# A helical minibinder against a bacterial response regulator

The starting design is a 63-residue minibinder that lays its second and third helices against a response regulator from a Bacillota bacterium. The structures are predicted, and every change in binding comes from a computer's assessment of those interfaces, not from measurement.

Target sequence: MNSTCVVIAEDNFVLRRVVVDYLATFGINCIETETAAETWLALKTSPVDVLVLDLILSSDKLMFSTIERMQKDSGLRDIPIIVTSAYSSDALAVADKEGCLKACFFLQKPYDLSQLRYAIIRAVSSSRKPMAPCVG

Starting binder: QSRLERELRRFLREIARSARKYKNENLATALSYIERAASNGELNERILRRTAKYFRKTVKRLQ

Here is the predicted structure of the unmutated complex.
Amino acid sequence: MNSTCVVIAEDNFVLRRVVVDYLATFGINCIETETAAETWLALKTSPVDVLVLDLILSSDKLMFSTIERMQKDSGLRDIPIIVTSAYSSDALAVADKEGCLKACFFLQKPYDLSQLRYAIIRAVSSSRKPMAPCVG
Amino acid sequence: QSRLERELRRFLREIARSARKYKNENLATALSYIERAASNGELNERILRRTAKYFRKTVKRLQ
């Protein structure tokens, strides 16, 4: 059985490390990135199941362009994205002129580590939903 | 567990000291996440030791 592979895009190295070590205890493998460029490279070169994306990396602007770029890429658009931010989802909706966050899961900082784990589990389950439910 | 509590307290002091020394907001933020995780029972000795080892190796780059 392949374990879940998650990219953790977060430039706070202590927070990122505690997240990665926590998730590892549940068999979740993480790829750590600190920039938009590293994140893009990881997505293009590894079989990533979920992206956990801090909306602000390395003093760059809000990372909407990374999300938009993924949504246009035929190989990446099915990868669920969990956006993390200290801003509320309402505040981010004002800045999100293209509406790219509508297709994303959202987790406001500060979060509990278990909240992130459950968001990852939910995101993986959602990406595997059939178009129509089976009769059951 | 008193060993987990001692390791947690030591690590929290190390982060707090470094956050003040380097005036680093990210370390102060990380401190709050670790305190929150500890209070929620989301940390164990293995996580603390691994994170502390990584922190000590990496914090030298804040210079």
């Amino acid at each position: 059985m392949n374990s879940t592979c998650v990219v953790i895009a977060e430039d706070n190295f202590v927070l990122r490390r505690v997240v990665v070590d926590y998730l590892a205890t549940f068999g979740i493998n993480c790829i750590e990135t600190e920039t938009a460029a590293e994140t893009w490279l990881a997505l293009k070169t590894s079989p990533v199941d979920v992206l956990v994306l801090d909306l602000i990396l390395s003093s760059d602007k809000l990372m909407f362009s990374t999300i938009e770029r993924m949504q246009k890429d035929s190989g990446l658009r099915d990868i669920p994205i969990i956006v993390t931010s200290a801003y509320s989802s309402d505040a981010l909706a004002v800045a999100d002129k293209e509406g790219c966050l509508k297709a994303c899961f959202f987790l406001q900082k500060p979060y509990d580590l278990s909240q992130l784990r459950y968001a990852i589990i939910r995101a993986v389950s959602s990406s595997r939903k059939p178009m129509a439910p089976c009769v059951g | 567990q008193s060993r987990l509590e001692r390791e947690l307290r030591r690590f929290l002091r190390e982060i707090a000291r470094s956050a003040r020394k380097y005036k680093n907001e990210n370390l102060a933020t990380a401190l709050s996440y670790i305190e929150r995780a500890a209070s929620n029972g989301e940390l164990n000795e293995r996580i603390l030791r691994r994170t502390a080892k990584y922190f000590r190796k990496t914090v030298k780059r804040l210079q």

Binder helix 2 runs from the target's N12, past V14 and L15, to a loop carrying P110, Y111 and D112. Helix 3 covers the target helix bearing F13, R17, D21 and Y22, and E42, in the connecting loop, hydrogen-bonds to target S114. Each design below alters the parent sequence, meaning the best one so far.

## Helix 2 and the target's loops

Assuming the binder acquires S32->E/Y33->V, the complex is predicted to be more stable. In helix 2, S32 has no lasting contact, whereas E32 rests against target P110. V33 keeps the tyrosine's contacts with target L15, P110 and Y111 and adds K109. A compact side chain may let the helix settle closer, though neither swap is tested alone. Both are carried forward.

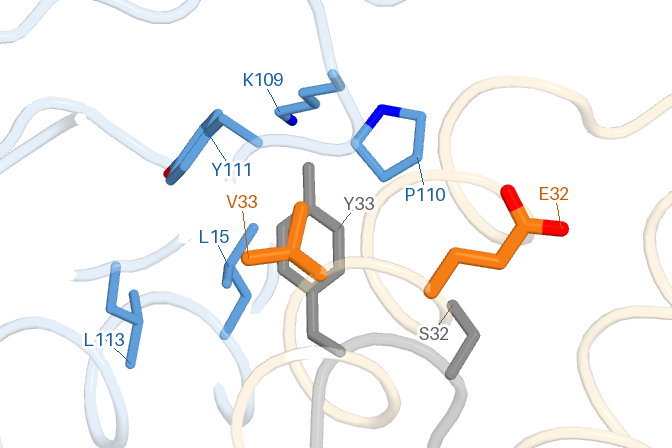
S32->E/Y33->V beside target L15, K109, P110, Y111 and L113, with old side chains gray, new ones orange and target residues blue. Throughout, dashed lines are the polar contacts of just the one model drawn; only those that persist from model to model count as bonds in the text.

One would expect the A30->Y variant to bind more weakly than the parent. The helix 2 alanine sits against target N12 and L15. Tyrosine keeps both, hydrogen-bonds to N12 and reaches K109. The extra contacts do not explain the loss, but the ring may be too bulky here.

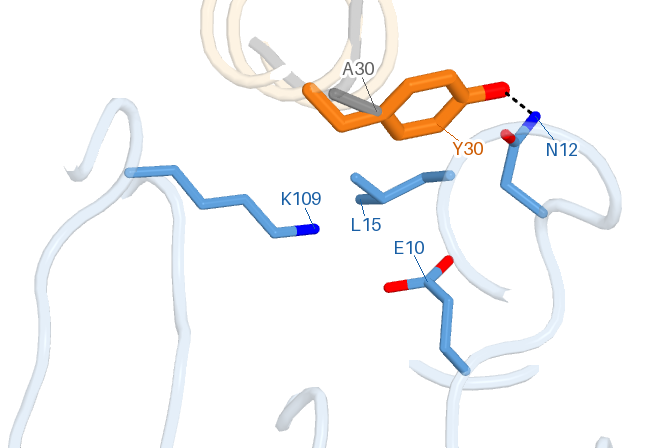
A30->Y with target E10, N12, L15 and K109.

## The two helices and their charged edges

For the L27->V/Y54->N variant, the predicted strength of binding shrinks sharply. In the parent, L27 of helix 2 only grazes target N12, while Y54 of helix 3 lies against F13 and R17 and hydrogen-bonds to the latter. The variant cannot be placed reliably on the target. Losing the aromatic surface is a plausible cause, but L27->V may contribute.

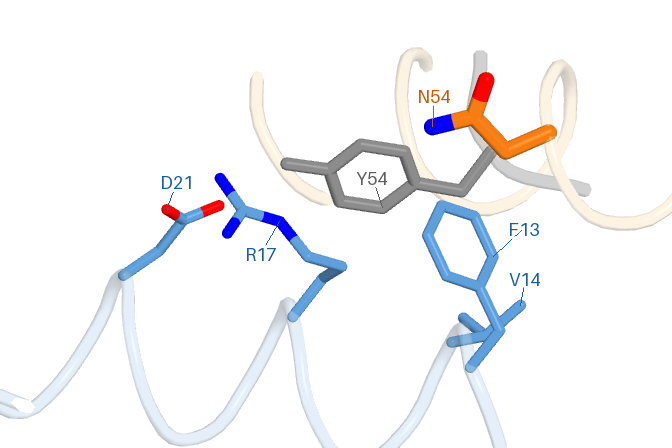
Y54->N, laid onto the earlier design's pose, with target F13, V14, R17 and D21.

Judged against the parent, the T29->E/R50->H variant's modelled hold is firmer. In helix 2, T29 touches target A86 and K109. Glutamate forms a salt bridge with K109, hydrogen-bonds to N12 and touches L15, at the price of approaching the like-charged E10. In helix 3, H50 trades the arginine's salt bridge with target D21 for a hydrogen bond and avoids the like charge of R17. This design becomes the parent.

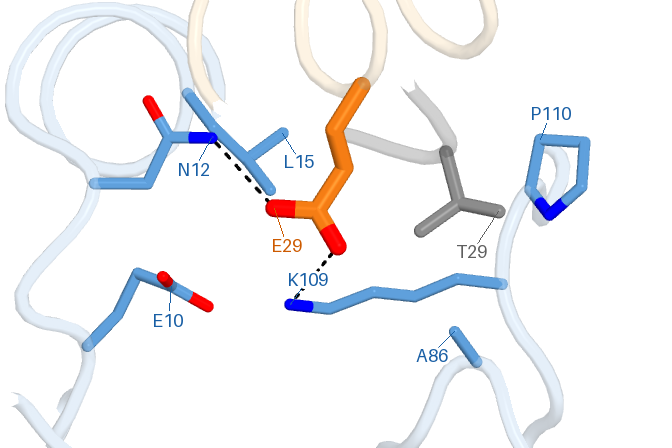
T29->E among target E10, N12, L15, A86, K109 and P110.

The reversal H50->R renders the binder stickier toward the target in the model. Arginine restores the salt bridge with target D21 and lies along R17, which apparently outweighs the repulsion between them. The previous gain can therefore be assigned to T29->E. The new parent keeps E29 and R50.

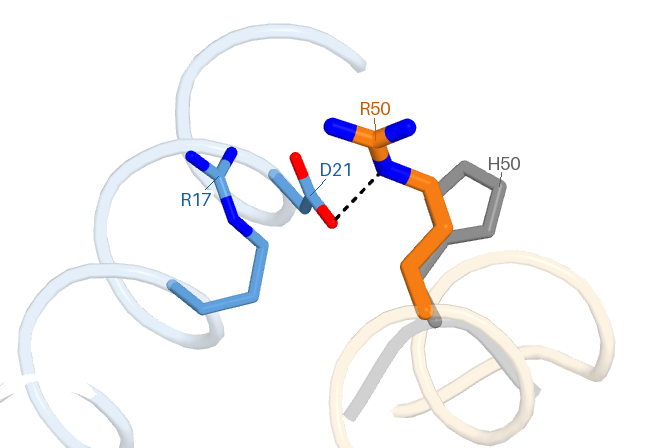
H50->R with target R17 and D21.

## Around the target's N12 and V14

Introduced into the parent, N26->S produces a large predicted loss in binding. Both helix 2 residues make a backbone hydrogen bond to target N12, but only asparagine also nestles against it. That fit may matter, although binder R50 also loses contact with target R17.

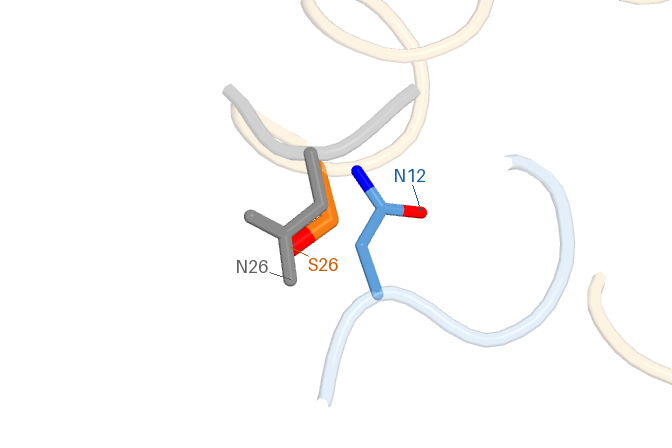
N26->S next to target N12.

With F55->L, the complex is expected to be less stable. F55, in helix 3, only brushes target V14, and leucine actually makes fuller contact. Elsewhere, however, binder E42 and I47 leave target Y22, and R50 leaves R17. The phenylalanine may help position the binder's helices.

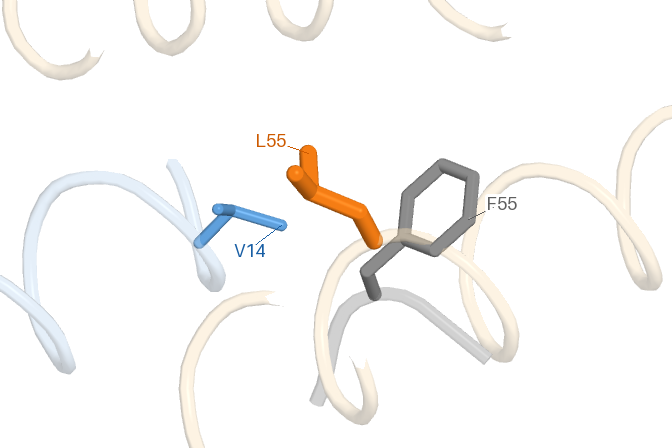
F55->L next to target V14.

One would expect F55->K/R61->G to bind far more weakly than the parent. These helix 3 positions lose their faint contacts with target V14 and F13, respectively, and binder N26 comes away from N12. A charge at a hydrophobic position and a flexible glycine could each unsettle the helix.

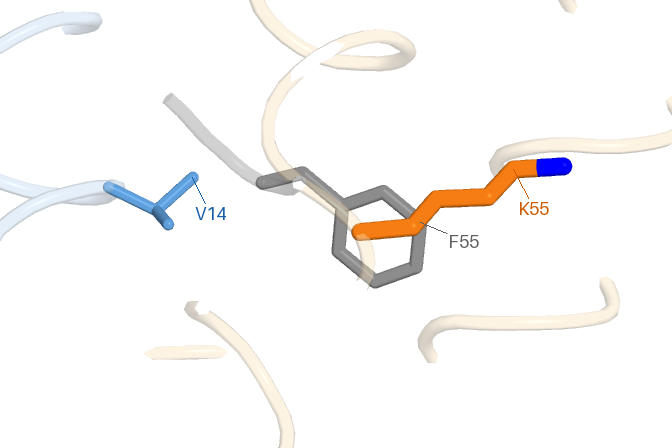
F55->K with target V14.

## The connecting loop and the rim

For the L43->M variant, the computed strength of binding persists at about the same level. The loop leucine skims target V18 and L113, while methionine settles against V18, as does binder I47. Either hydrophobic side chain seems to serve, and the parent keeps L43.

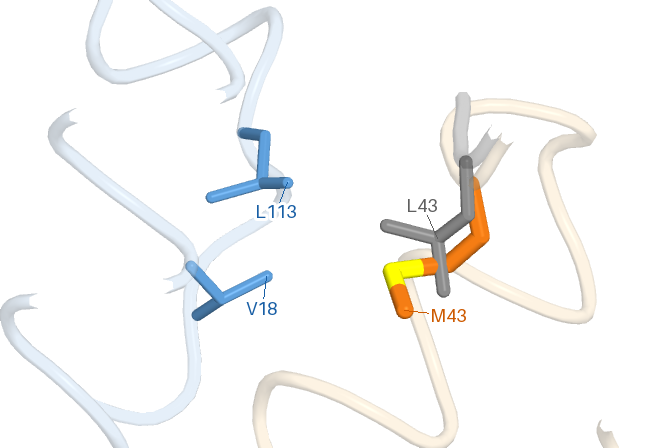
L43->M with target V18 and L113.

Judged against the parent, the R36->H variant's predicted hold is much looser. From helix 2, R36 stretches across target P110 and Y111 to a salt bridge with D112. Histidine retains P110 and hydrogen-bonds to D112, but gives up Y111 and the charge pairing. Its short, polar ring may be a poor substitute on this surface.

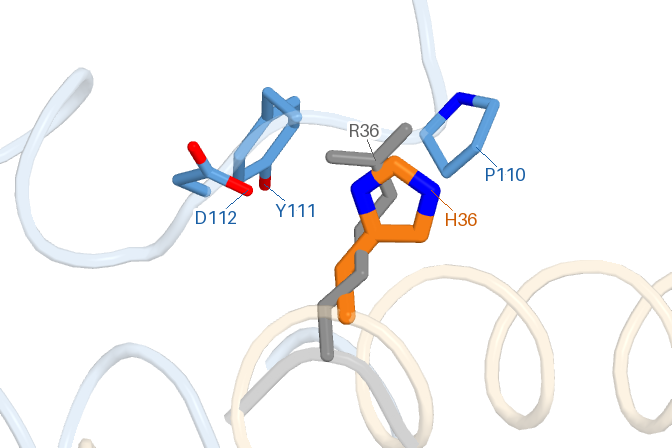
R36->H against target P110, Y111 and D112.

R61->K leaves the binder about as sticky as before in the model. Near the end of helix 3, arginine scarcely reaches target F13 and lysine has no lasting contact, so little is at stake. The parent is unchanged.

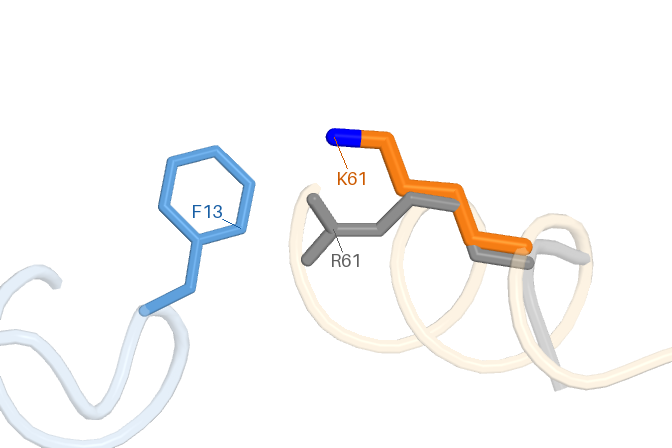
R61->K with target F13.

Introduced into the parent, E32->N produces a predicted loss in binding. Both helix 2 side chains touch target P110, so the local contacts give no explanation. Glutamate's length, charge or greater preference for helices may count.

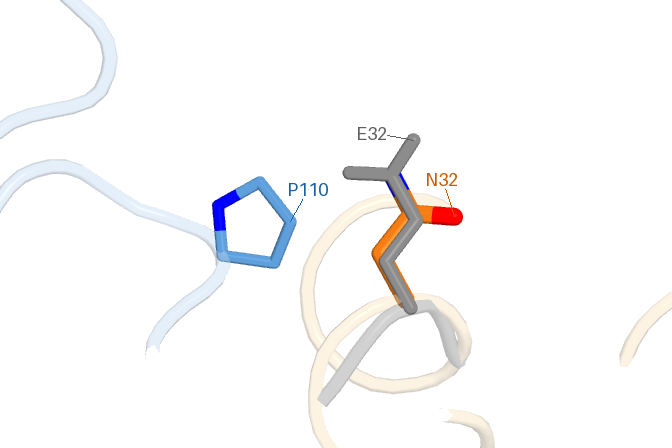
E32->N beside target P110.

## The face of helix 2 and its neighbours

Assuming the binder acquires I15->M/V33->Q, the modelled complex is far less stable. Position 15, in helix 1, stays clear of the target. Q33 keeps the valine's contacts with target L15, P110 and Y111 and adds a hydrogen bond to the Y111 backbone, yet binder N26 loses N12. A polar amide may suit this hydrophobic patch poorly, or methionine may disturb the binder's fold.

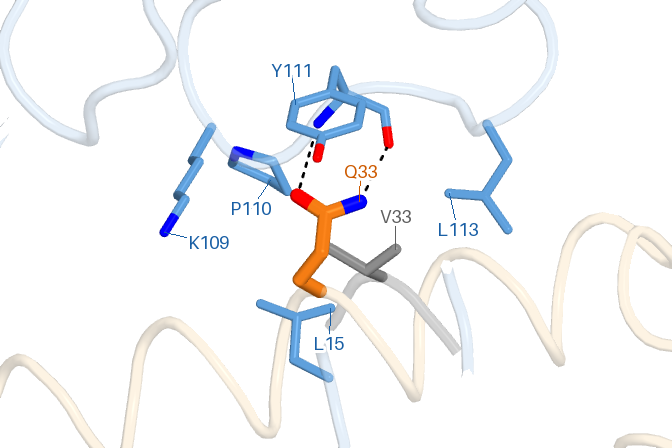
V33->Q among target L15, K109, P110, Y111 and L113.

One would expect A30->S/R36->I to bind about as tightly as the parent. Serine is small enough to preserve the alanine's contacts with target V14 and L15. Isoleucine leans on P110 and D112 without a salt bridge. That bridge is thus dispensable in this pairing, perhaps because hydrophobic contact or the serine compensates. Neither swap is kept.

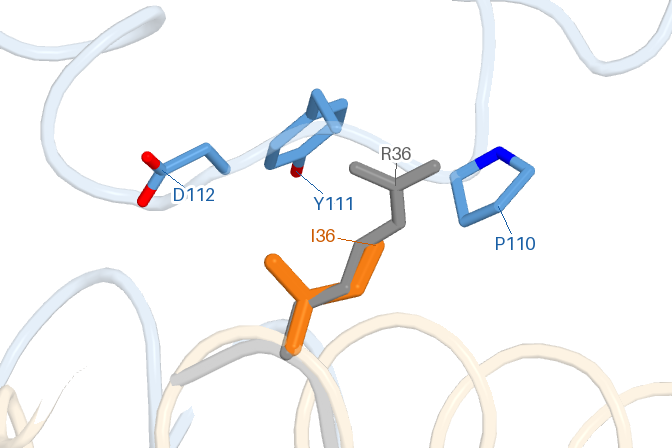
R36->I against target P110, Y111 and D112.

For the L27->V/E32->D variant, predicted binding shrinks greatly. Valine loses the leucine's glancing contact with target V14, while aspartate still touches P110. Binder E42 and I47 also leave target Y22. Both new residues favor helices less than those they replace, which could distort helix 2.

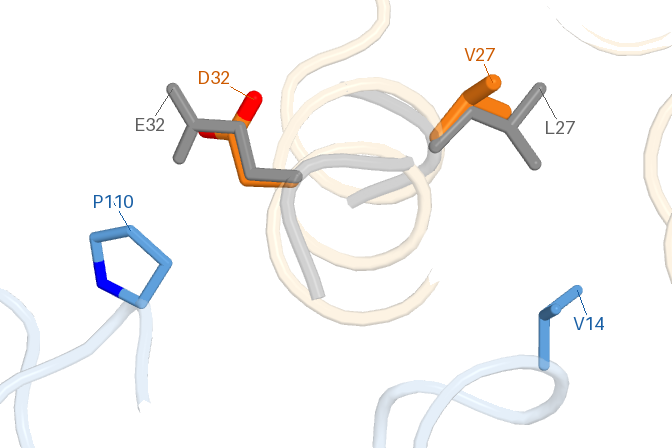
L27->V/E32->D with target V14 and P110.

Judged against the parent, the N26->K/V33->F variant's computed hold is much looser. K26 keeps its contacts with target N12 and adds a salt bridge to D11, while F33 adds K109 to the valine's partners. These gains do not explain the result. Crowding at position 33 would fit the earlier improvement when tyrosine was removed, but the lysine could also be responsible.

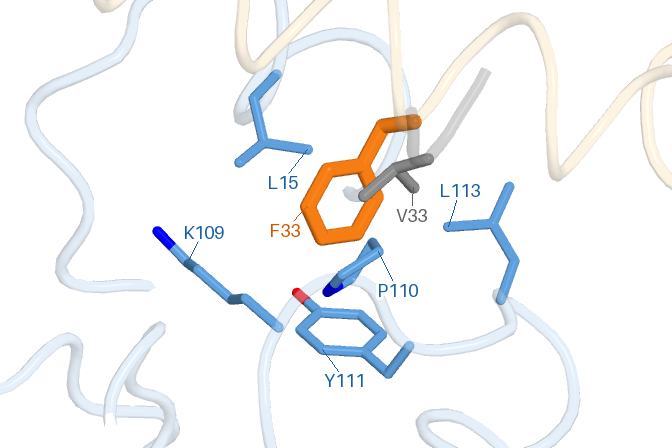
V33->F among target L15, K109, P110, Y111 and L113.

A30->G/F55->N renders the binder far less sticky in the model. Glycine lacks the methyl group that meets target V14 and L15, and only grazes N12 and L15. N55, like the phenylalanine, hardly reaches V14. Binder E29 also loses its hydrogen bond to target N12. Both swaps remove hydrophobic surface and may weaken their helices.

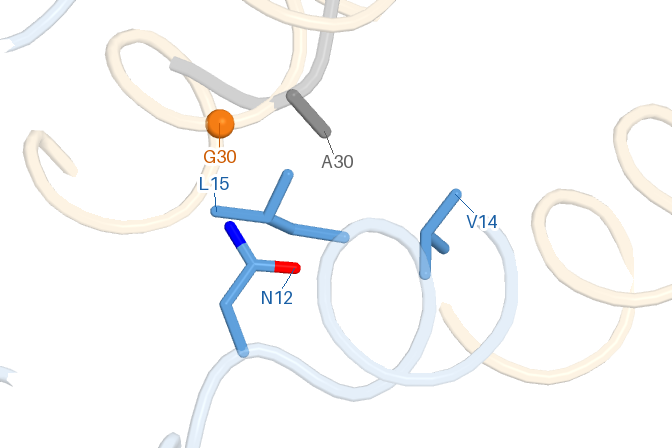
A30->G with target N12, V14 and L15.

## What the target wants

The best design carries T29->E/S32->E/Y33->V. It has a confidently modelled interface and is predicted to bind far better than the starting design.

Final binder: QSRLERELRRFLREIARSARKYKNENLAEALEVIERAASNGELNERILRRTAKYFRKTVKRLQ

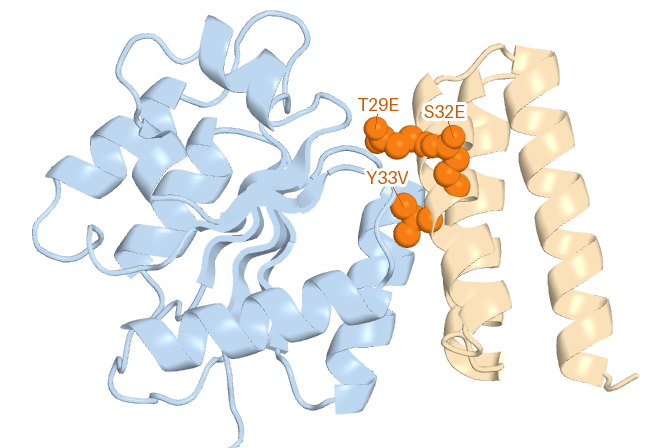
The final complex, with the target pale blue, the binder pale orange and side chains that differ from the start as orange spheres.

The predictions favor a close-fitting helix 2 with compact side chains at its centre: alanine, or possibly serine, at 30 against target V14 and L15, and valine at 33 against L15, P110 and Y111. Around these, they favor N26 against target N12, E29 paired with K109, and E32 beside P110. Binder R36 suits target D112, although isoleucine serves when accompanied by S30.

On helix 3, the predictions favor R50 paired with target D21, and retaining Y54 over F13 and R17. Binder L27 and F55 seem worth keeping despite little direct contact, whereas positions 43 and 61 accept conservative swaps.

The swaps to avoid, on the evidence of single changes, are serine at 26, tyrosine at 30, asparagine at 32, histidine at 36 or 50, and leucine at 55. Paired swaps also caution against glycine at 30 and bulky or polar residues at 33. An added hydrogen bond or salt bridge does not by itself ensure tighter predicted binding to this target.